# A minibinder for a Methylocella response regulator receiver protein

The target is a response regulator receiver protein from Methylocella.

Target sequence: MTRAGEPPSKRILIVEDEPFVALSLVDTLSELGFDIAACVADVRGALEVIRREHLDGALLDVRLGSERIDPVAEMLDQRACPFIFTTGLGQADIPPEYANRAILQKPFGTAALVSMLDSVFGR

Starting binder sequence: SKEKKKILEKYLKKVKKVFKEKIKVVKNKEDKEKAKEQFKIFERIFEKQIKKLEKKDSEPMFQILLSILKMAIKYIKKKIAELELELLLN

Co-folded model of the target and the binder:
């Protein structure tokens, strides 16, 4: 019986344009042992990372200035890559097509983030 | 690798400090001209840090920090533009 160690760290994309929130996510995911593939602030940057990187999950800010997050969520779905929405206004912010998806309302604490990461990414 | 982590933590602490100062300014919006000048100072500080990081390091963790700094500059520029418009209209 080989002891290969724990599975490789899960690679997570962070899509967030508020710098304090992005920094908090980077700190927490790093402490929990996630591998952060990238932290991007717009739809174009997110799509580029999804195109070139293997991802195990993503955290998607619903509001990226005037941009809609829908194209990013659609591409992640096509890749069967799980994701969590982060939102300032809760369910009302969420595109109707994604009403049943995992949501993390800002401001969130570390415990809420950890619980959501475990639930959605299977830690 | 512990030395690189220490350097990264130092940069993250600087970024956090500037964001705390920005949040404080937003909460105390009693002098729009003063707030605008403070945002311009932070913009220059962050641009200087970005130039240093872009020339020094391709490490993945520094790329994340670089992304956060660029987000901060974009946010700061947006706030400056909003304040300039408010000053023109009033």
């Amino acid at each position: 019986m080989t002891r290969a160690g724990e599975p490789p760290s899960k690679r997570i994309l962070i899509v967030e344009d508020e710098p304090f929130v992005a920094l908090s996510l980077v700190d927490t995911l790093s402490e929990l042992g996630f591998d952060i593939a990238a932290c991007v602030a717009d739809v174009r940057g997110a799509l580029e990372v999804i195109r070139r990187e293997h991802l195990d999950g993503a955290l998607l800010d619903v509001r990226l200035g005037s941009e809609r997050i829908d194209p990013v969520a659609e591409m992640l779905d096509q890749r069967a890559c799980p994701f969590i929405f982060t939102t300032g206004l809760g369910q009302a912010d969420i595109p109707p097509e994604y009403a049943n998806r995992a949501i993390l309302q800002k401001p969130f604490g570390t415990a809420a983030l950890v619980s959501m990461l475990d639930s959605v990414f299977g830690r | 690798s512990k030395e690189k982590k220490k350097i990264l933590e130092k940069y993250l602490k600087k970024v956090k400090k500037v964001f705390k100062e920005k949040i404080k300014v937003v909460k105390n919006k009693e002098d729009k001209e003063k707030a605008k000048e403070q945002f311009k100072i932070f913009e220059r500080i962050f641009e200087k840090q970005i130039k240093k990081l872009e020339k020094k390091d391709s490490e993945p963790m520094f790329q994340i920090l670089l992304s956060i700094l660029k987000m901060a500059i974009k946010y700061i520029k947006k706030k400056i533009a909003e304040l300039e418009l408010e000053l023109l209209l009033n």

All structures and binding changes here come from a computational model that judges predicted interfaces, and none is measured.

## The binder's first helix

Does changing the binder's Lys22 to Arg weaken or strengen its association with the target? The prediction is that it weakens it. Lys22 has no steady target contact, and the Arg variant cannot be placed with confidence, so contacts do not explain the loss. The starting design remains the parent, on which the next step builds.

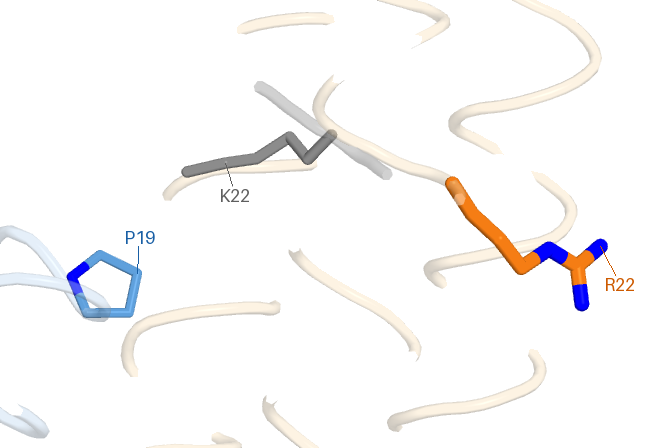
Lys22 to Arg is overlaid on the parent's pose near target Pro19, with the old side chain gray, the new one orange and target residues blue. Dashes in these pictures mark polar contacts in a single prediction; the text goes by what most predictions agree on, which may be fewer bonds.

How is predicted binding affected by Leu12 to Ala in the binder? It isn't, really. Both side chains rest against the target's Leu23, which the binder's Val15 now touches too. That may compensate for the smaller side chain. The parent keeps Leu12.

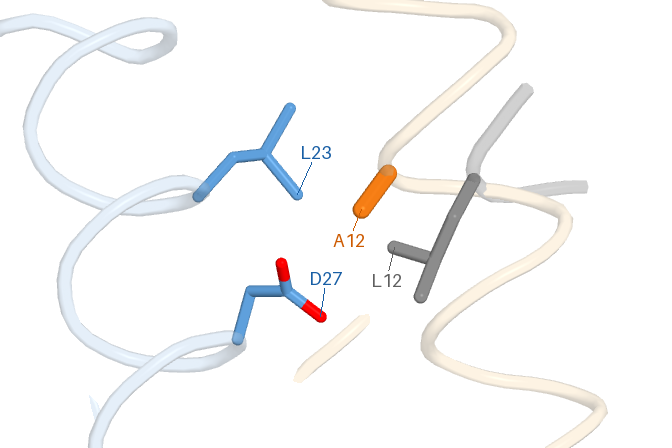
Leu12 to Ala is shown with target Leu23 and Asp27.

Is the binder with Leu12 to Met predicted to bind more strongly? No, it appears comparable. The longer, flexible Met keeps the contact with target Leu23 and reaches target Asp27, while binder Val15 again meets Leu23. The added reach brings no clear benefit, and the substitution is not kept.

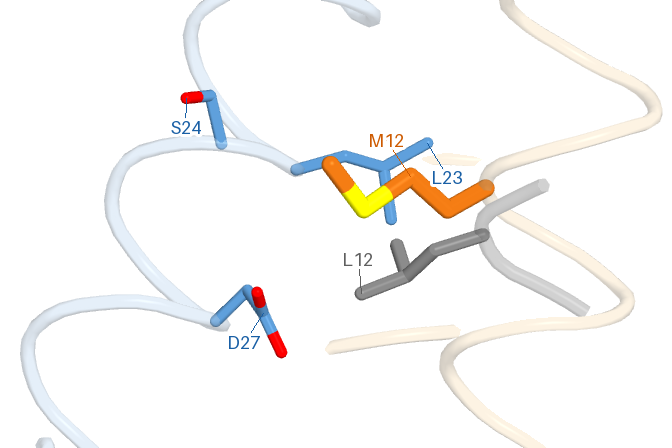
Leu12 to Met is shown in the new pose with target Leu23, Ser24 and Asp27.

Does Phe19 to Leu turn this into a better or a worse binder? Neither; in the model it stays comparable. The binder's Phe19 lies against the target's Pro19 and Phe20, whereas Leu touches only the proline. A smaller nonpolar side chain seems sufficient, though the parent retains Phe.

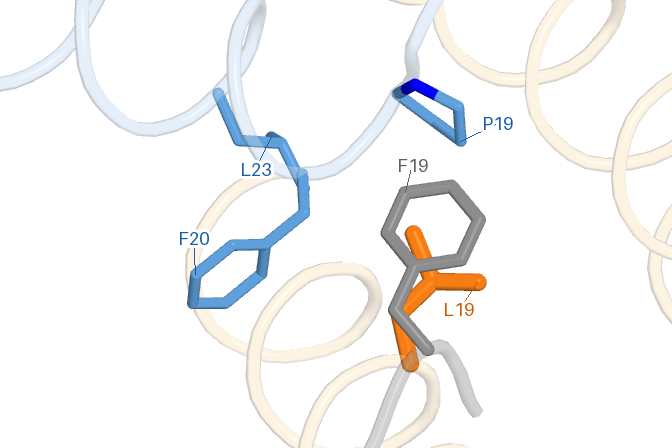
Phe19 to Leu is shown with target Pro19, Phe20 and Leu23.

## The middle of the binder's third helix

Where does the binder with Ile68 to Asn land relative to the parent? Below it, by prediction. Ile68 sits on a nonpolar patch of target helix formed by Ala22, Leu23 and Val26. The variant has no reliable placement, but a plausible cost is burying an amide where the surrounding side chains offer no hydrogen bonds.

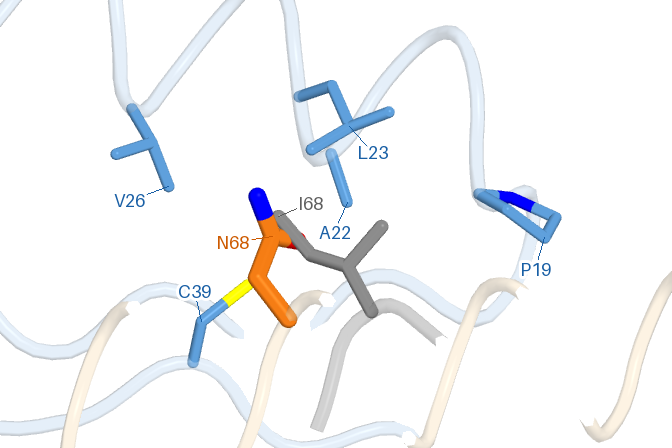
Ile68 to Asn is shown with target Pro19, Ala22, Leu23, Val26 and Cys39.

If Ile68 to Thr were made, would the binder lose grip on the target? Yes, its grip is expected to loosen. Thr branches as Ile does, but is shorter and carries a hydroxyl. Its contacts are uncertain, though the result suggests that branching alone cannot satisfy this greasy patch.

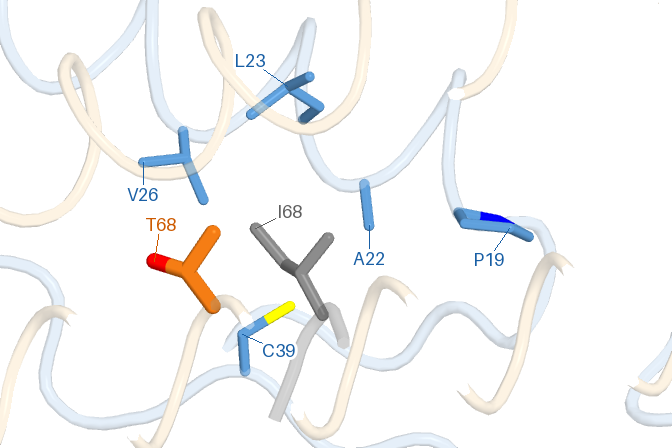
Ile68 to Thr is overlaid on the parent's pose with target Pro19, Ala22, Leu23, Val26 and Cys39.

Does the binder's Ile68 to Glu substitution weaken or strengthen the association? It weakens it in the model. No trustworthy arrangement emerges, but a carboxylate would probably pay heavily for leaving water to cover the same patch. After three polar replacements, Ile68 stays.

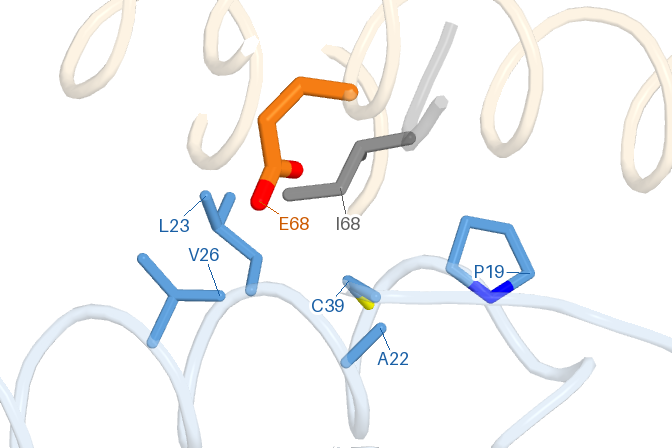
Ile68 to Glu is overlaid on the parent's pose with target Pro19, Ala22, Leu23, Val26 and Cys39.

## The target's helix and neighboring loops

How is predicted binding affected by Leu12 to Phe in the binder? Positively. Leu touches only the target's Leu23, while Phe covers both Leu23 and Val26. Since Ala and Met make little difference, the gain may come from a broad ring spanning two nonpolar side chains. This variant becomes the parent.

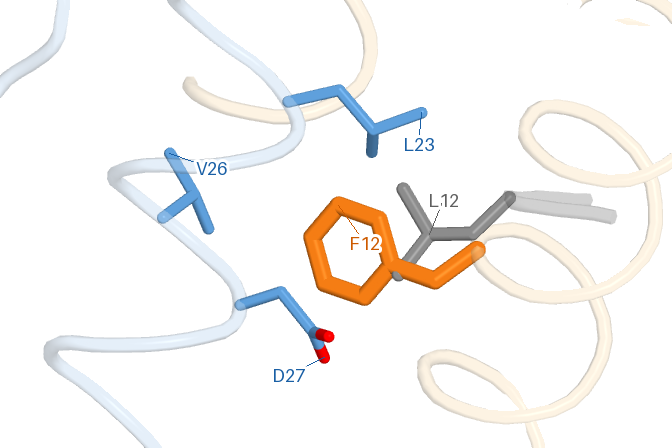
Leu12 to Phe is shown with target Leu23, Val26 and Asp27.

Is the binder with Ile64 to Leu predicted to bind more strongly? No, it appears to bind far more weakly. On the third helix, Ile64 fits against the target's helical Val26 and its loop residues Ile36 and Ala38. The Leu variant cannot be positioned reliably. Because Leu matches Ile in size and greasiness, the branching pattern probably matters.

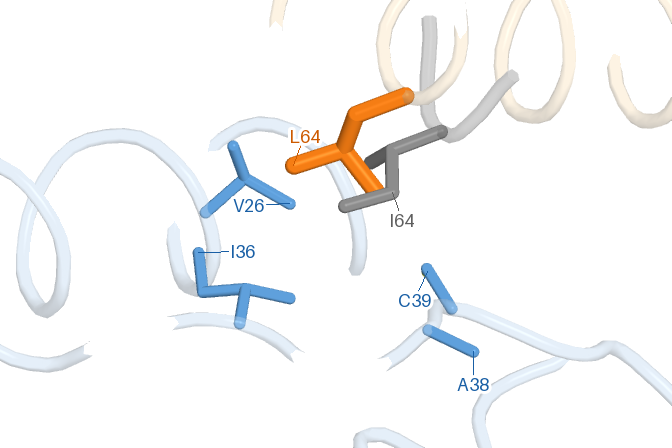
Ile64 to Leu is shown with target Val26, Ile36, Ala38 and Cys39.

Does Met71 to Leu make a better or a worse binder? A much worse one, the model predicts. The parent's Met71, also on the third helix, touches the target's Pro19 and Ala22 along with its loop residues Glu16, Asp17, Cys39 and Ala41. Where Leu would sit is unclear, but a shorter, forked side chain may be unable to thread among them. Met71 is retained.

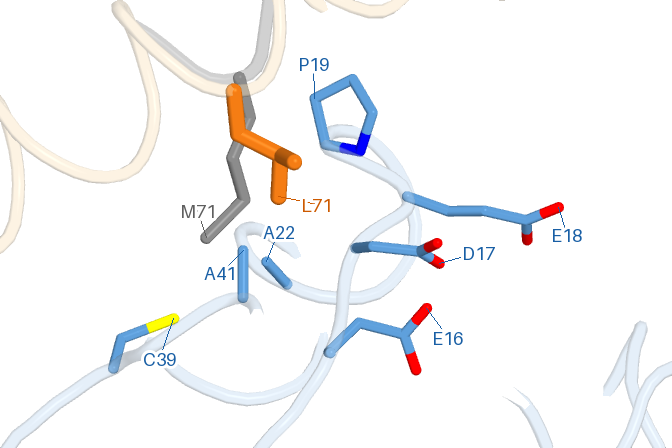
Met71 to Leu is shown with target Glu16, Asp17, Glu18, Pro19, Ala22, Cys39 and Ala41.

## The binder's first and second helices

Where does the binder with Ile23 to Phe land relative to the parent? On par, by prediction. Neither side chain makes steady target contact from this first-helix position. The binder's Lys16 stops packing against target Leu23, at no evident cost, and the parent is unchanged.

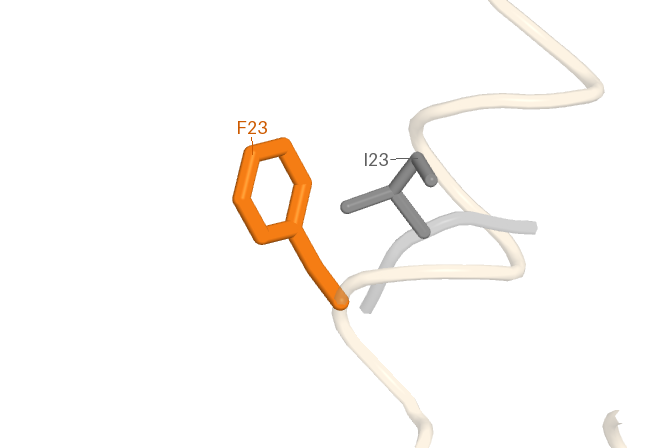
Ile23 to Phe is shown in the new pose, with no target residue near enough to draw.

If Val15 to Ile were made, would the binder lose grip? No, its computed grip stays about the same. Both residues touch target Leu23 from the first helix, so the extra carbon finds no new partner. Elsewhere, binder Ala72 loses contact with target Pro19. Val15 stays.

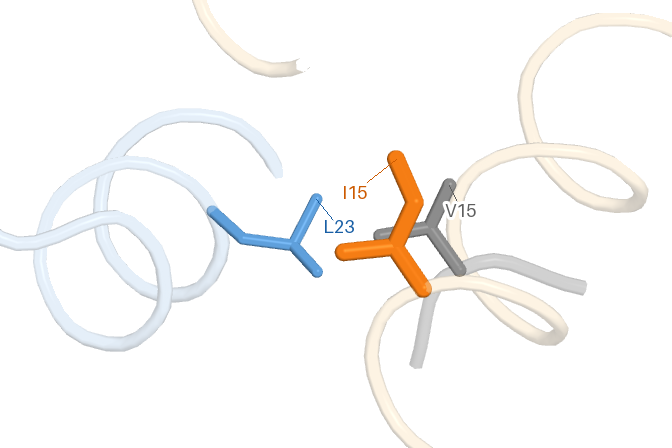
Val15 to Ile is shown with target Leu23.

Does the binder's Ile23 to Val substitution weaken or strengthen the association? It is predicted to do neither. Like Ile, Val has no lasting contact with the target. Binder Met71 no longer touches target Glu16, which suggests that this one contact matters little. The substitution is set aside.

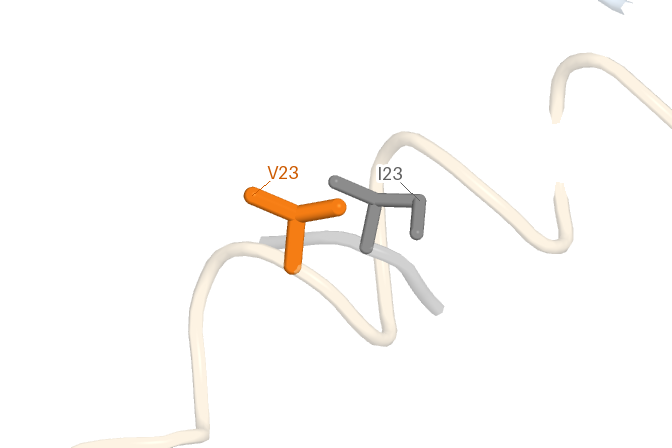
Ile23 to Val is shown in the new pose, with no target residue in drawing range.

How is modelled binding affected by Ala35 to Ser in the binder? Hardly at all. This position lies on the second helix, and neither residue engages the target steadily, so the added hydroxyl presumably has nothing there to bond with. Ala35 remains.

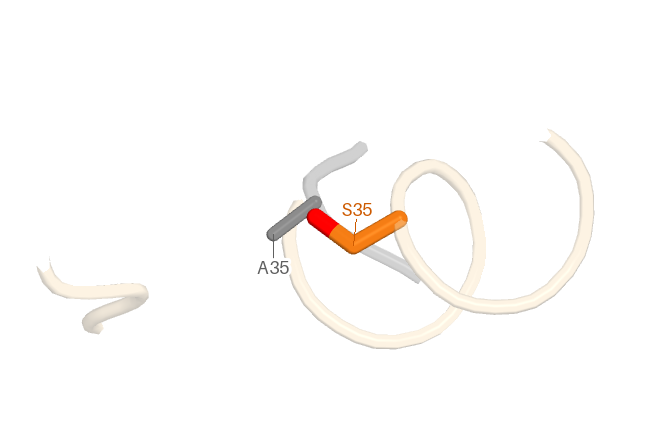
Ala35 to Ser is shown, with no target residue close enough to include.

Is the binder with Ile23 to Asn predicted to bind more strongly? No, it appears comparable. Asn also lacks a steady target partner, which may explain why this position accepts aromatic, smaller and polar replacements alike. The parent keeps Ile23.

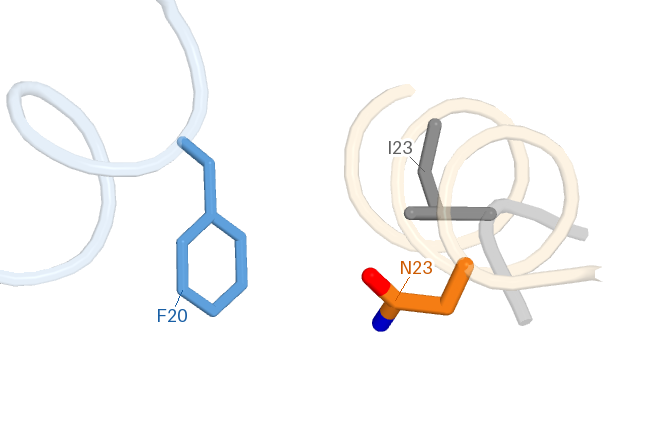
Ile23 to Asn is shown with target Phe20.

## Across the target's face, from Val26 to Phe20

Does Ile64 to Met give a better or a worse binder? A far worse one, according to the model. Ile's contacts with target Val26, Ile36 and Ala38 give way to an uncertain placement. As neither Leu nor Met can stand in, the site seems to need Ile's compact shape, branched next to the backbone.

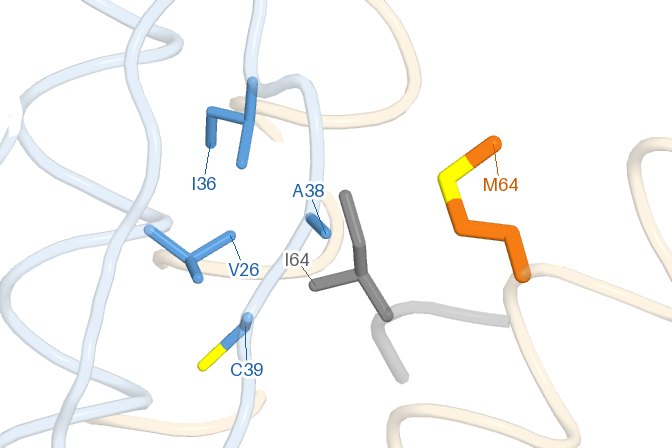
Ile64 to Met is overlaid on the parent's pose with target Val26, Ile36, Ala38 and Cys39.

Where does the binder with Met71 to Trp land relative to the parent? Far below it, by prediction. The model finds no convincing fit, and the rigid indole may be too bulky for the space Met occupies between the target's helix and loops. Together with the Leu step, this points to a need for a slim, flexible chain. Met71 stays.

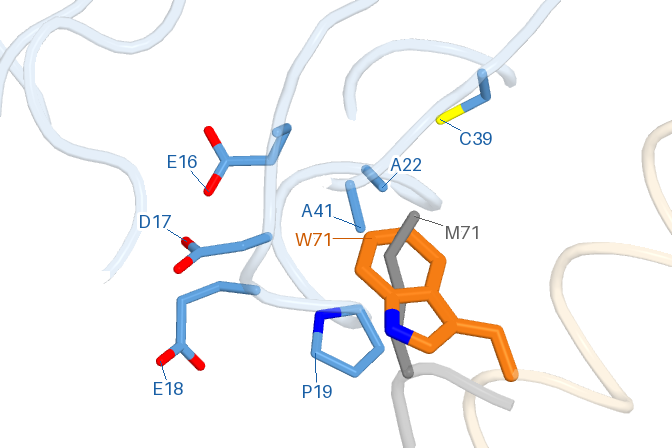
Met71 to Trp is shown with target Glu16, Asp17, Glu18, Pro19, Ala22, Cys39 and Ala41.

If Lys22 to Leu were made, would the binder lose grip? No, its grip is predicted to tighten greatly. Where Lys has no steady partner, Leu rests on the target's Phe20. The binder also gains contacts from Phe12 to target Asp27, Phe19 to target Leu23, and Met61 to target Val26. A nonpolar side chain seems to suit this ring better than charged Lys or Arg, and may help the whole interface settle. The substitution is carried forward.

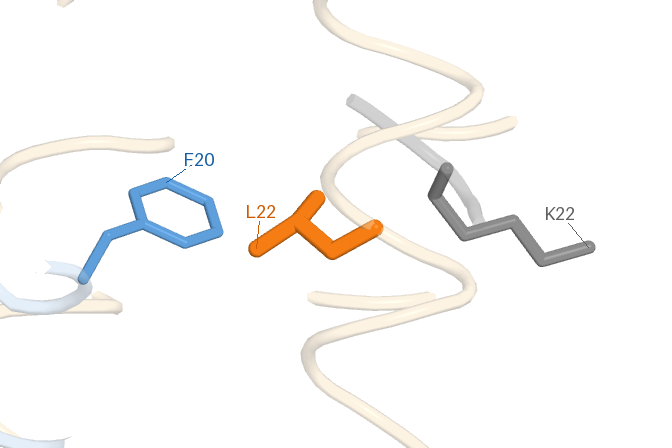
Lys22 to Leu is shown with target Phe20.

## The whole interface

The best design combines Leu12 to Phe with Lys22 to Leu. It is predicted to bind far better than the start, with a confidently modelled interface.

Final binder sequence: SKEKKKILEKYFKKVKKVFKELIKVVKNKEDKEKAKEQFKIFERIFEKQIKKLEKKDSEPMFQILLSILKMAIKYIKKKIAELELELLLN

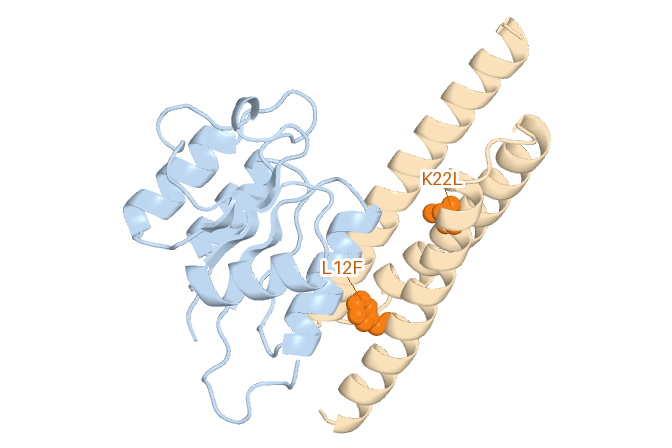
The final complex shows the target in pale blue and the binder in pale orange, with the changed side chains as orange spheres.

The predictions favor a binder that covers the target's nonpolar Pro19, Phe20, Ala22, Leu23 and Val26 with two helices. On the binder's third helix, they favor compact Ile64, nonpolar Ile68 and slender Met71. On the first, they favor an aromatic ring at 12 and nonpolar Leu at 22.

Two polar links accompany this packing, though neither is tested by substitution: binder Lys16 forms a salt bridge with target Asp27, and binder Ser67 forms a hydrogen bond to the backbone of target Cys39. The substitutions tried at binder positions 15, 19, 23 and 35 matter little, although Ile23 does touch target Phe20 in the final design.

In the binder, the predictions argue against Arg at 22, polar or charged residues at 68, Leu or Met at 64, and Leu or Trp at 71. At those last two positions, a nonpolar side chain apparently needs a matching shape as well.